# Changing a nanobody against hydroxymethylglutaryl-CoA reductase

The target is hydroxymethylglutaryl-CoA reductase from Chloroflexota.

Target sequence, possibly a single domain: MISVPGFLLRRLYVNGSLKNATGGFEFELRNSLGSGYSQKVWPLKVDGDELQATGSYFIVDGKETAFSEVSPDNTFSLEVNKTITIWIDGVALEPGVHTIEMGFDVPGIGTMRFDFTDEVGDE

Starting nanobody, numbered sequentially along the chain: QLQLVESGGGLVQPGGSLRLSCAASGFTFSYFYMAWVRQPHGKGLEYIATIGAKGSKKWYSDSVKGRFTISRDNAKNTLYLQMNSLKPEDTAMYYCARLQGRSSFIRISYKGQGTQVTVSS

This is the structural model for those sequences.
């Protein structure tokens, strides 16, 4: 069983991509580690505070998938070199630096978690 | 409770000017892009101007560009539309709208009751 170190998972985050949009915020992930899939995505934490999953989405090739829709029967695949936008609807970030934590379950491995810290961009 | 209340509409002659205001309450105004949309009688909604949360990014439809100016005062929770060189085709109900979402999925999350603008001789 291979455990992926958190510093390698942090490479998924596209540096500088954390930014506000109207009534929410977003950031980008890009898979440089290898193909995989997830059967559950945990709610994000923002500066230690857990968000509701129902307001969080993956966006790939223009298609939205809510975190709450990911299940063993409806997995989310992470293809190599795809850019994934994570959109959080209903929560805007105050100016400054924020730490975001993300976690997801991979069959056979368990829960994988990483965080990143970046300054939120503006319009 | 969330509210958007438009004011400043009325009857004006062609070539005249009006200034619309929209008072916002019940949400953190400065977190949202805002828009003015209009609906001519018997027609669908038309976006005419949008403004970013800080007030620096603005967009105008071609039909109003150069004649209308959108602005906001985040300290007063108020959105404005300065309408100059008004034409009969600007006659419509004008609505203040709160935008929510991102890029290709931005939507109106709330729209006020509107204020009527009528441009006629």
């Amino acid at each position: 069983m291979i455990s992926v170190p958190g510093f390698l998972l942090r490479r998924l985050y596209v540096n500088g991509s954390l930014k506000n949009a109207t009534g929410g915020f977003e950031f980008e992930l890009r898979n440089s580690l290898g193909s995989g899939y997830s059967q559950k995505v945990w709610p994000l934490k923002v500066d230690g505070d857990e968000l509701q999953a129902t307001g969080s989405y993956f966006i790939v090739d223009g298609k939205e998938t809510a975190f709450s829709e990911v299940s063993p029967d409806n997995t989310f695949s992470l293809e190599v070199n795809k850019t994934i936008t994570i959109w959080i609807d209903g929560v805007a970030l105050e100016p400054g630096v924020h730490t975001i934590e993300m976690g997801f379950d991979v069959p056979g491995i368990g829960t994988m978690r990483f965080d990143f810290t970046d300054e939120v961009g503006d319009e | 409770q969330l509210q958007l209340v438009e004011s400043g509409g009325g009857l004006v002659q062609p070539g005249g000017s009006l200034r619309l205001s929209c008072a916002a309450s019940g949400f953190t105004f400065s977190y949202f892009y805002m828009a003015w949309v209009r609906q001519p009688h018997g027609k669908g909604l038309e976006y005419i101007a949008t403004i970013g949360a800080k007030g620096s990014k603005k967009w105008y439809s071609d039909s109003v560009k150069g004649r209308f100016t959108i602005s906001r005062d985040n300290a007063k929770n108020t959105l404005y539309l300065q309408m100059n060189s008004l034409k009969p085709e600007d006659t419509a109900m004008y609505y203040c709208a709160r935008l929510q979402g991102r890029s290709s999925f931005i939507r109106i999350s709330y729209k006020g009751q509107g204020t009527q603008v009528t441009v006629s001789s």

All structures and outcomes here come from computer predictions of the interface, not from measurements.

1. What happens on changing tyrosine 31 to leucine in the nanobody's first binding loop, CDR1, and leucine 99 to glycine in its third, CDR3? Result: The variant is predicted to bind worse than the starting design, which remains the baseline. Tyr31 rests against target Ala92, and the backbones of Tyr31 and Leu99 hydrogen-bond to target Gly23 and Thr22, respectively. The variant cannot be placed reliably, but glycine may loosen CDR3.

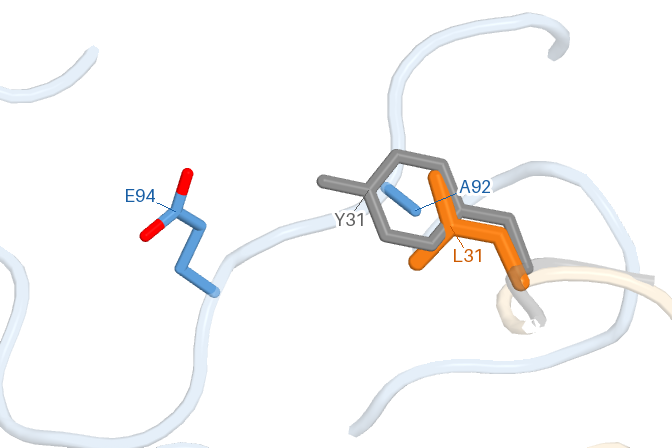
Tyrosine 31 to leucine, overlaid on the baseline pose, with the old side chain gray, the new one orange and target Ala92 and Glu94 blue. Each close-up shows one of several predicted models, with close polar atoms joined by dashes; the text follows the consensus of the predictions, so the two can differ.

2. How about leucine 99 to lysine and arginine 107 to lysine, both in CDR3? Result: The pair is expected to reduce affinity. In the baseline, Arg107 forms a salt bridge with target Asp89. Lysine keeps that charge, but the new pose is too uncertain to show whether the bridge survives.

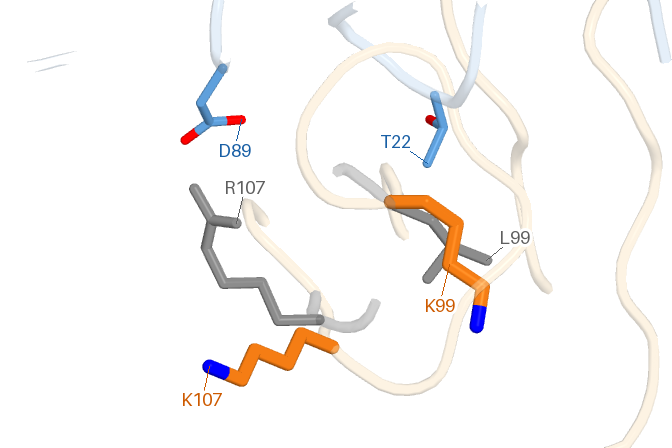
Leucine 99 to lysine and arginine 107 to lysine, overlaid near target Thr22 and Asp89.

3. What follows from tyrosine 33 to arginine and arginine 107 to serine? Result: These changes are predicted to weaken binding. Tyr33 lies against target Thr22 and makes a backbone hydrogen bond to it. No dependable pose emerges, though arginine lacks the ring, and serine cannot form a salt bridge with target Asp89.

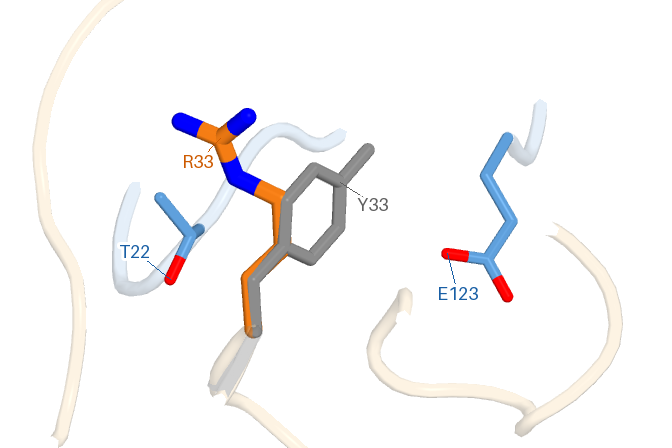
Tyrosine 33 to arginine, overlaid near target Thr22 and Glu123.

4. What if the step changes alanine 53 to histidine in CDR2 and glycine 101 to leucine in CDR3? Result: It is computed to be unfavorable. Ala53 has no consistent partner, while Gly101 bonds backbone to backbone with target Thr22. The new contacts are uncertain, but such a close approach may leave little room for leucine.

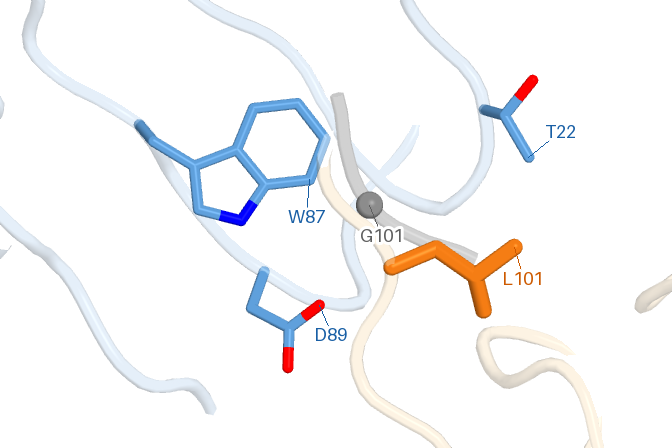
Glycine 101 to leucine, with target Thr22, Trp87 and Asp89.

5. How do glycine 52 to histidine and leucine 99 to histidine fare? Result: The design is predicted to bind worse. Gly52 makes no lasting contact, whereas the Leu99 backbone bonds to target Thr22. A different side chain could disturb that backbone, but the pose is too doubtful to tell.

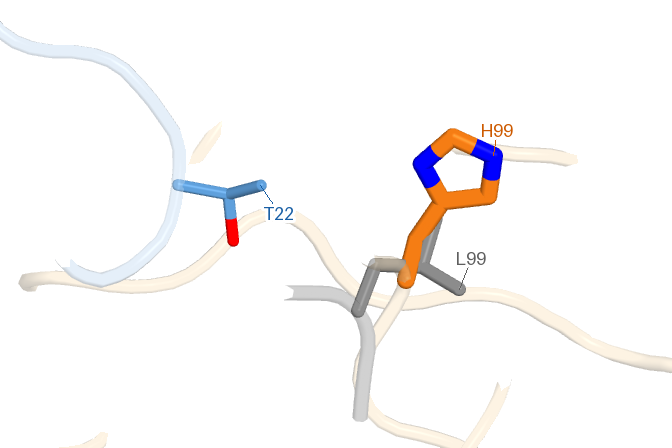
Leucine 99 to histidine, overlaid beside target Thr22.

6. And tyrosine 33 to histidine with leucine 99 to histidine? Result: Affinity is expected to fall. Both original residues hold target Thr22, from different loops. Histidine's smaller, polar ring may replace Tyr33 poorly, although the variant's contacts are unresolved.

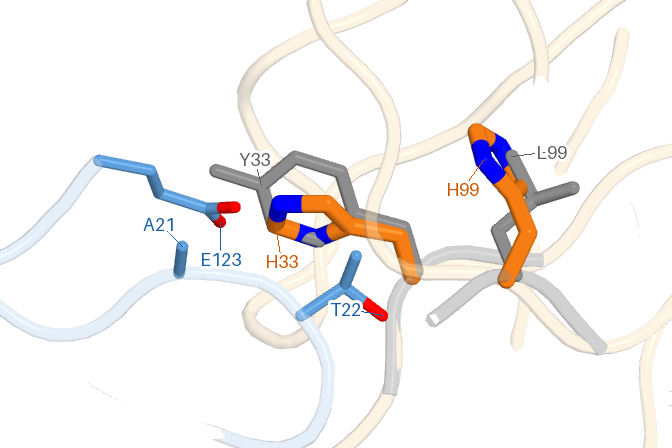
Tyrosine 33 to histidine and leucine 99 to histidine, overlaid near target Ala21, Thr22 and Glu123.

7. What comes of phenylalanine 32 to aspartate and alanine 53 to lysine? Result: The combination is computed to be unfavorable. Phe32 covers target Gly23, whose lack of a side chain lets a ring approach the backbone. Aspartate may suit that surface less well, but no trustworthy pose shows where either new charge goes.

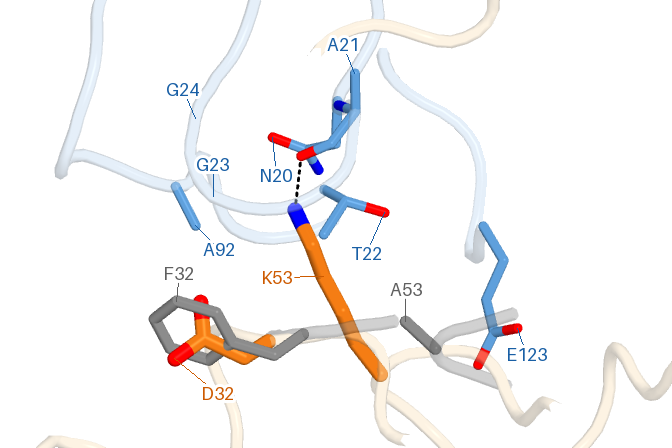
Phenylalanine 32 to aspartate and alanine 53 to lysine, with target Thr22, Gly23 and Glu123.

8. What about tyrosine 31 to isoleucine and glycine 52 to aspartate? Result: Binding is predicted to weaken. Isoleucine may not reproduce the contact of Tyr31 with target Ala92, and aspartate may repel the target's acidic end. Both ideas are tentative, since the variant's placement is unclear.

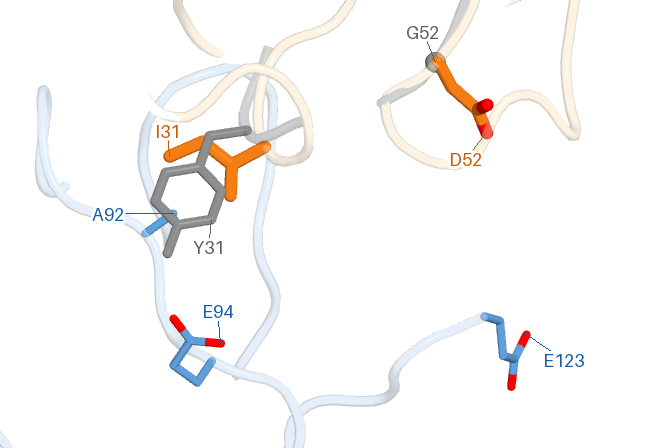
Tyrosine 31 to isoleucine and glycine 52 to aspartate, with target Ala92, Glu94 and Glu123.

9. How does the design respond to lysine 54 to asparagine and glycine 101 to serine? Result: It is predicted to bind worse. Lys54 forms a salt bridge with target Asp122, which neutral asparagine cannot do. Serine might also crowd target Thr22, though the model settles on no clear arrangement.

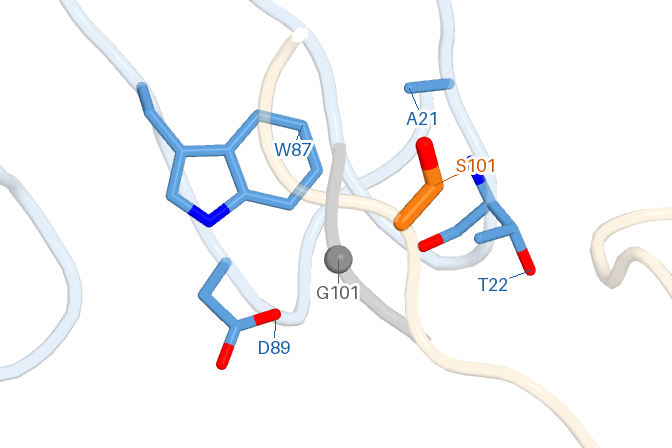
Glycine 101 to serine, overlaid near target Thr22, Trp87 and Asp89.

10. What is the effect of phenylalanine 32 to histidine and arginine 107 to asparagine? Result: This step is expected to reduce affinity. It makes the ring that meets target Gly23 more polar and removes the charge that pairs with target Asp89. With the new geometry uncertain, either could matter.

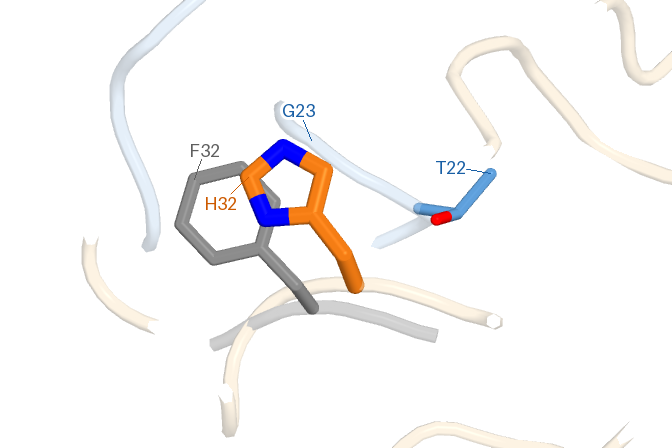
Phenylalanine 32 to histidine, with target Thr22 and Gly23.

11. Where do glycine 52 to asparagine and glutamine 100 to leucine lead? Result: They are computed to be unfavorable, so the baseline is still the starting design. Gln100 touches target Gly23 and hydrogen-bonds to target Asp89. The variant lacks a reliable pose, but leucine's side chain cannot supply that bond.

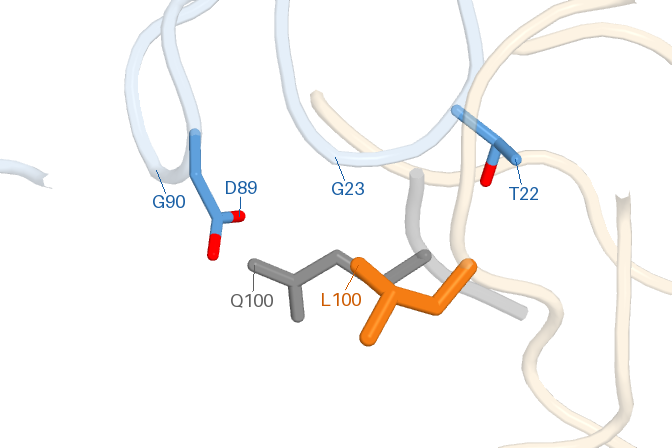
Glutamine 100 to leucine, with target Gly23 and Asp89.

12. Where do glycine 52 to asparagine and glutamine 100 to histidine lead? Result: The variant is predicted to bind far better and becomes the baseline. Asn52 adds a hydrogen bond to target Glu123, and His100 keeps the contacts with target Gly23 and Asp89. Arg102 switches its salt bridge from target Glu26 to Glu64, the Ser103 backbone bonds to target Glu26, and Arg107 loses its bridge. Only position 100 differs from step 11, so histidine is favored over leucine, probably because it can donate a hydrogen bond. The gain over the start belongs to the pair.

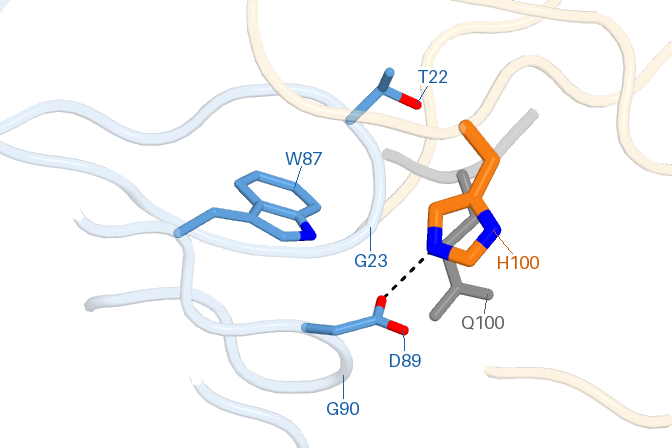
Glutamine 100 to histidine, with target Gly23, Trp87 and Asp89.

13. What happens with alanine 53 to phenylalanine and histidine 100 to glutamine? Result: The pair is predicted to weaken binding. Ala53 only grazes target Glu123, whereas Phe53 presses against target Asn20, Ala21, Thr22 and Glu123. Gln100 keeps histidine's partners, but the nanobody shifts, Arg102 and Arg107 return to their original bridges, and Ser103 loses its bond. The added contact may come at the cost of a better CDR3 arrangement, though neither change is tested alone.

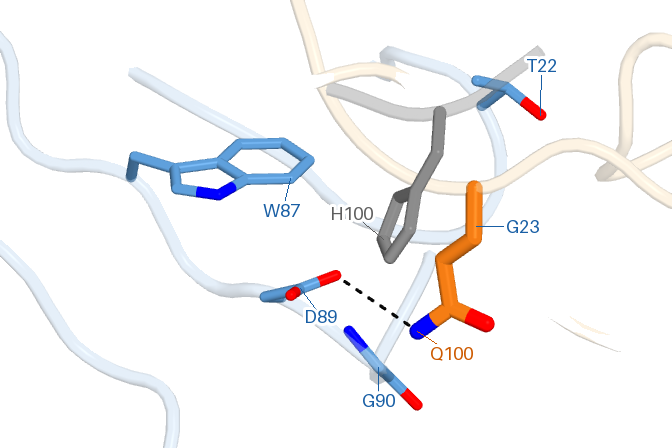
Histidine 100 to glutamine, with target Gly23, Trp87 and Asp89.

14. How about phenylalanine 32 to aspartate and tyrosine 33 to asparagine? Result: Affinity is expected to drop sharply. In the baseline, these two rings cover target Ala21, Thr22, Gly23 and Glu123. Small polar side chains probably cannot replace that surface, and the variant finds no convincing pose.

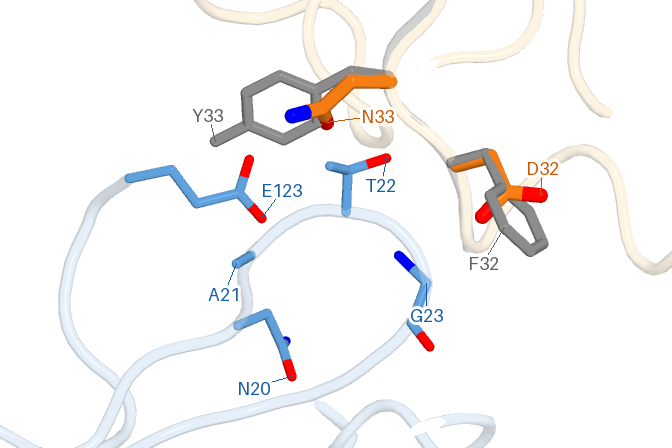
Phenylalanine 32 to aspartate and tyrosine 33 to asparagine, overlaid near target Ala21, Thr22 and Gly23.

15. What follows from tyrosine 33 to histidine and glycine 101 to isoleucine? Result: The step is computed to be highly unfavorable. Both original residues make backbone hydrogen bonds to target Thr22. The new contacts cannot be assigned, but shrinking one residue and enlarging the other plausibly spoils the fit around that loop.

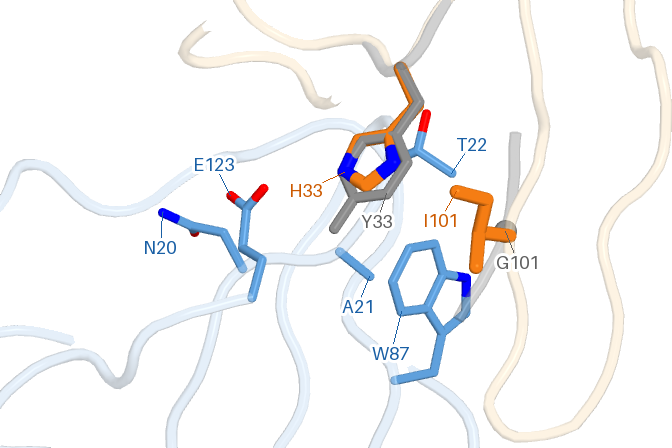
Tyrosine 33 to histidine and glycine 101 to isoleucine, overlaid near target Ala21, Thr22 and Trp87.

16. How do arginine 102 to tyrosine and isoleucine 106 to histidine fare in CDR3? Result: The design is predicted to bind much worse. Like arginine, Tyr102 lies across target strand residues Ile59, Glu64 and Trp87, but a hydrogen bond replaces the salt bridge to Glu64. His106 still meets target Thr22, with a more polar side chain than isoleucine. The lost charge, the added polarity or both may be responsible.

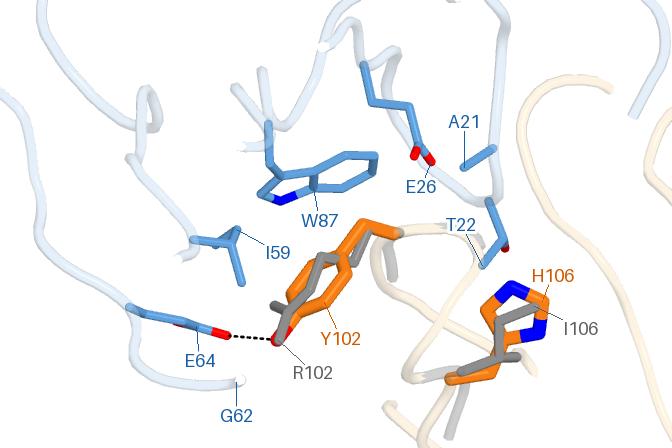
Arginine 102 to tyrosine and isoleucine 106 to histidine, with target Thr22, Ile59, Glu64 and Trp87.

17. What comes of asparagine 52 to serine and lysine 54 to arginine in CDR2? Result: The pair is expected to enhance affinity, and both changes enter the baseline. Ser52 keeps the hydrogen bond to target Glu123 and also nestles against it. Where Lys54 only brushes target Asp122, Arg54 forms a salt bridge, touches target Pro95 and Glu123, and bonds to the latter through its backbone. Ser56 also gains a bond to target Glu123, while His100 leaves target Gly23. A closer grip on the acidic tail probably explains the gain.

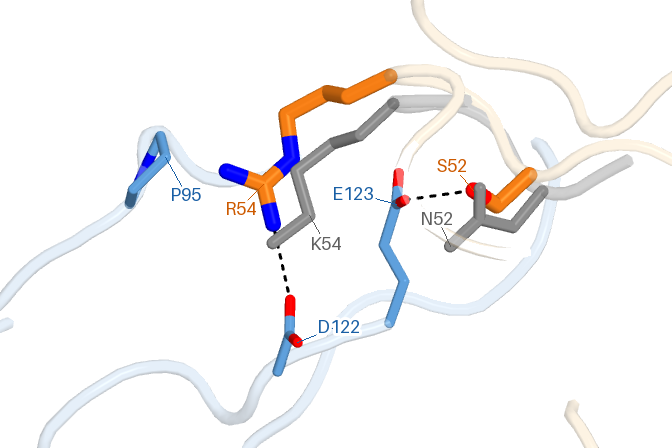
Asparagine 52 to serine and lysine 54 to arginine, with target Pro95, Asp122 and Glu123.

18. What about arginine 102 to leucine and isoleucine 106 to histidine? Result: Binding is predicted to weaken greatly, and the baseline stands. Leu102 contacts target Glu26, Ile59, Thr85 and Trp87 but has no charge for target Glu64. His106 again replaces isoleucine against target Thr22. Because step 16 shares that histidine, the lost salt bridge cannot take sole blame.

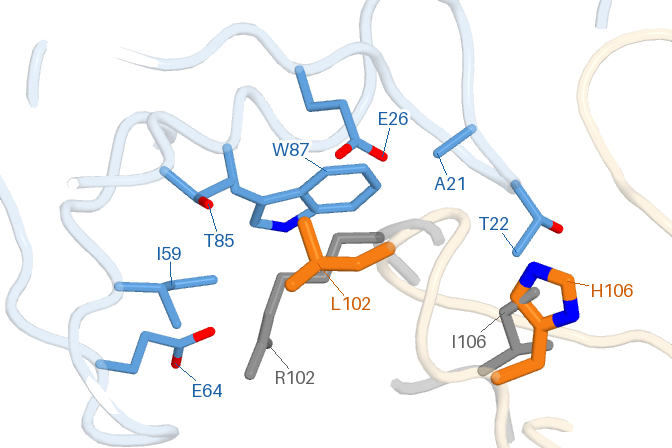
Arginine 102 to leucine and isoleucine 106 to histidine, with target Thr22, Ile59, Glu64 and Trp87.

The best design comes from step 17. It carries Ser52, Arg54 and His100 and is predicted to bind far better than the start, with a confidently modelled interface.

Final sequence: QLQLVESGGGLVQPGGSLRLSCAASGFTFSYFYMAWVRQPHGKGLEYIATISARGSKKWYSDSVKGRFTISRDNAKNTLYLQMNSLKPEDTAMYYCARLHGRSSFIRISYKGQGTQVTVSS

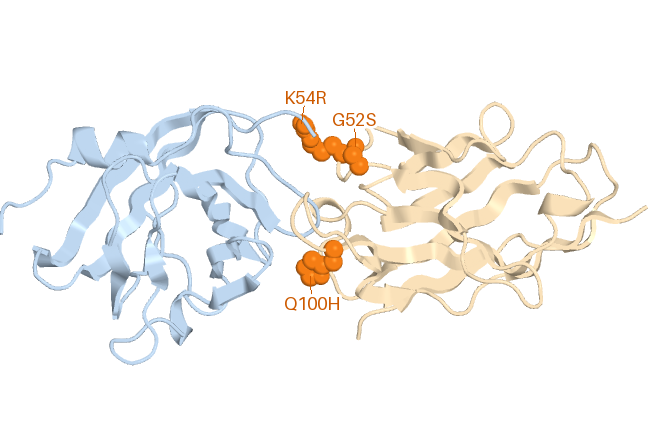
The final complex, with the target pale blue, the nanobody pale orange and the side chains that differ from the start as orange spheres.

The predictions favor a binder that surrounds the target loop at Ala21, Thr22 and Gly23. Nanobody Tyr31, Phe32 and Tyr33 provide aromatic surface, Ile106 adds a nonpolar contact, and positions 31, 33, 99 and 101 supply backbone hydrogen bonds, with leucine retained at 99 and glycine at 101.

Around that core, they favor hydrogen-bond donors and positive charges facing the target's acids: small, polar Ser52 and Ser56 for target Glu123, Arg54 for target Asp122, His100 for target Asp89, Arg102 for target Glu64 and Ser103 for target Glu26.

They disfavor replacing the CDR1 rings or Leu99, enlarging Ala53 or Gly101, putting leucine at 100, and combining a neutral residue at 102 with histidine at 106. Since every step makes two changes, these preferences are firmer for the pairs than for any single position.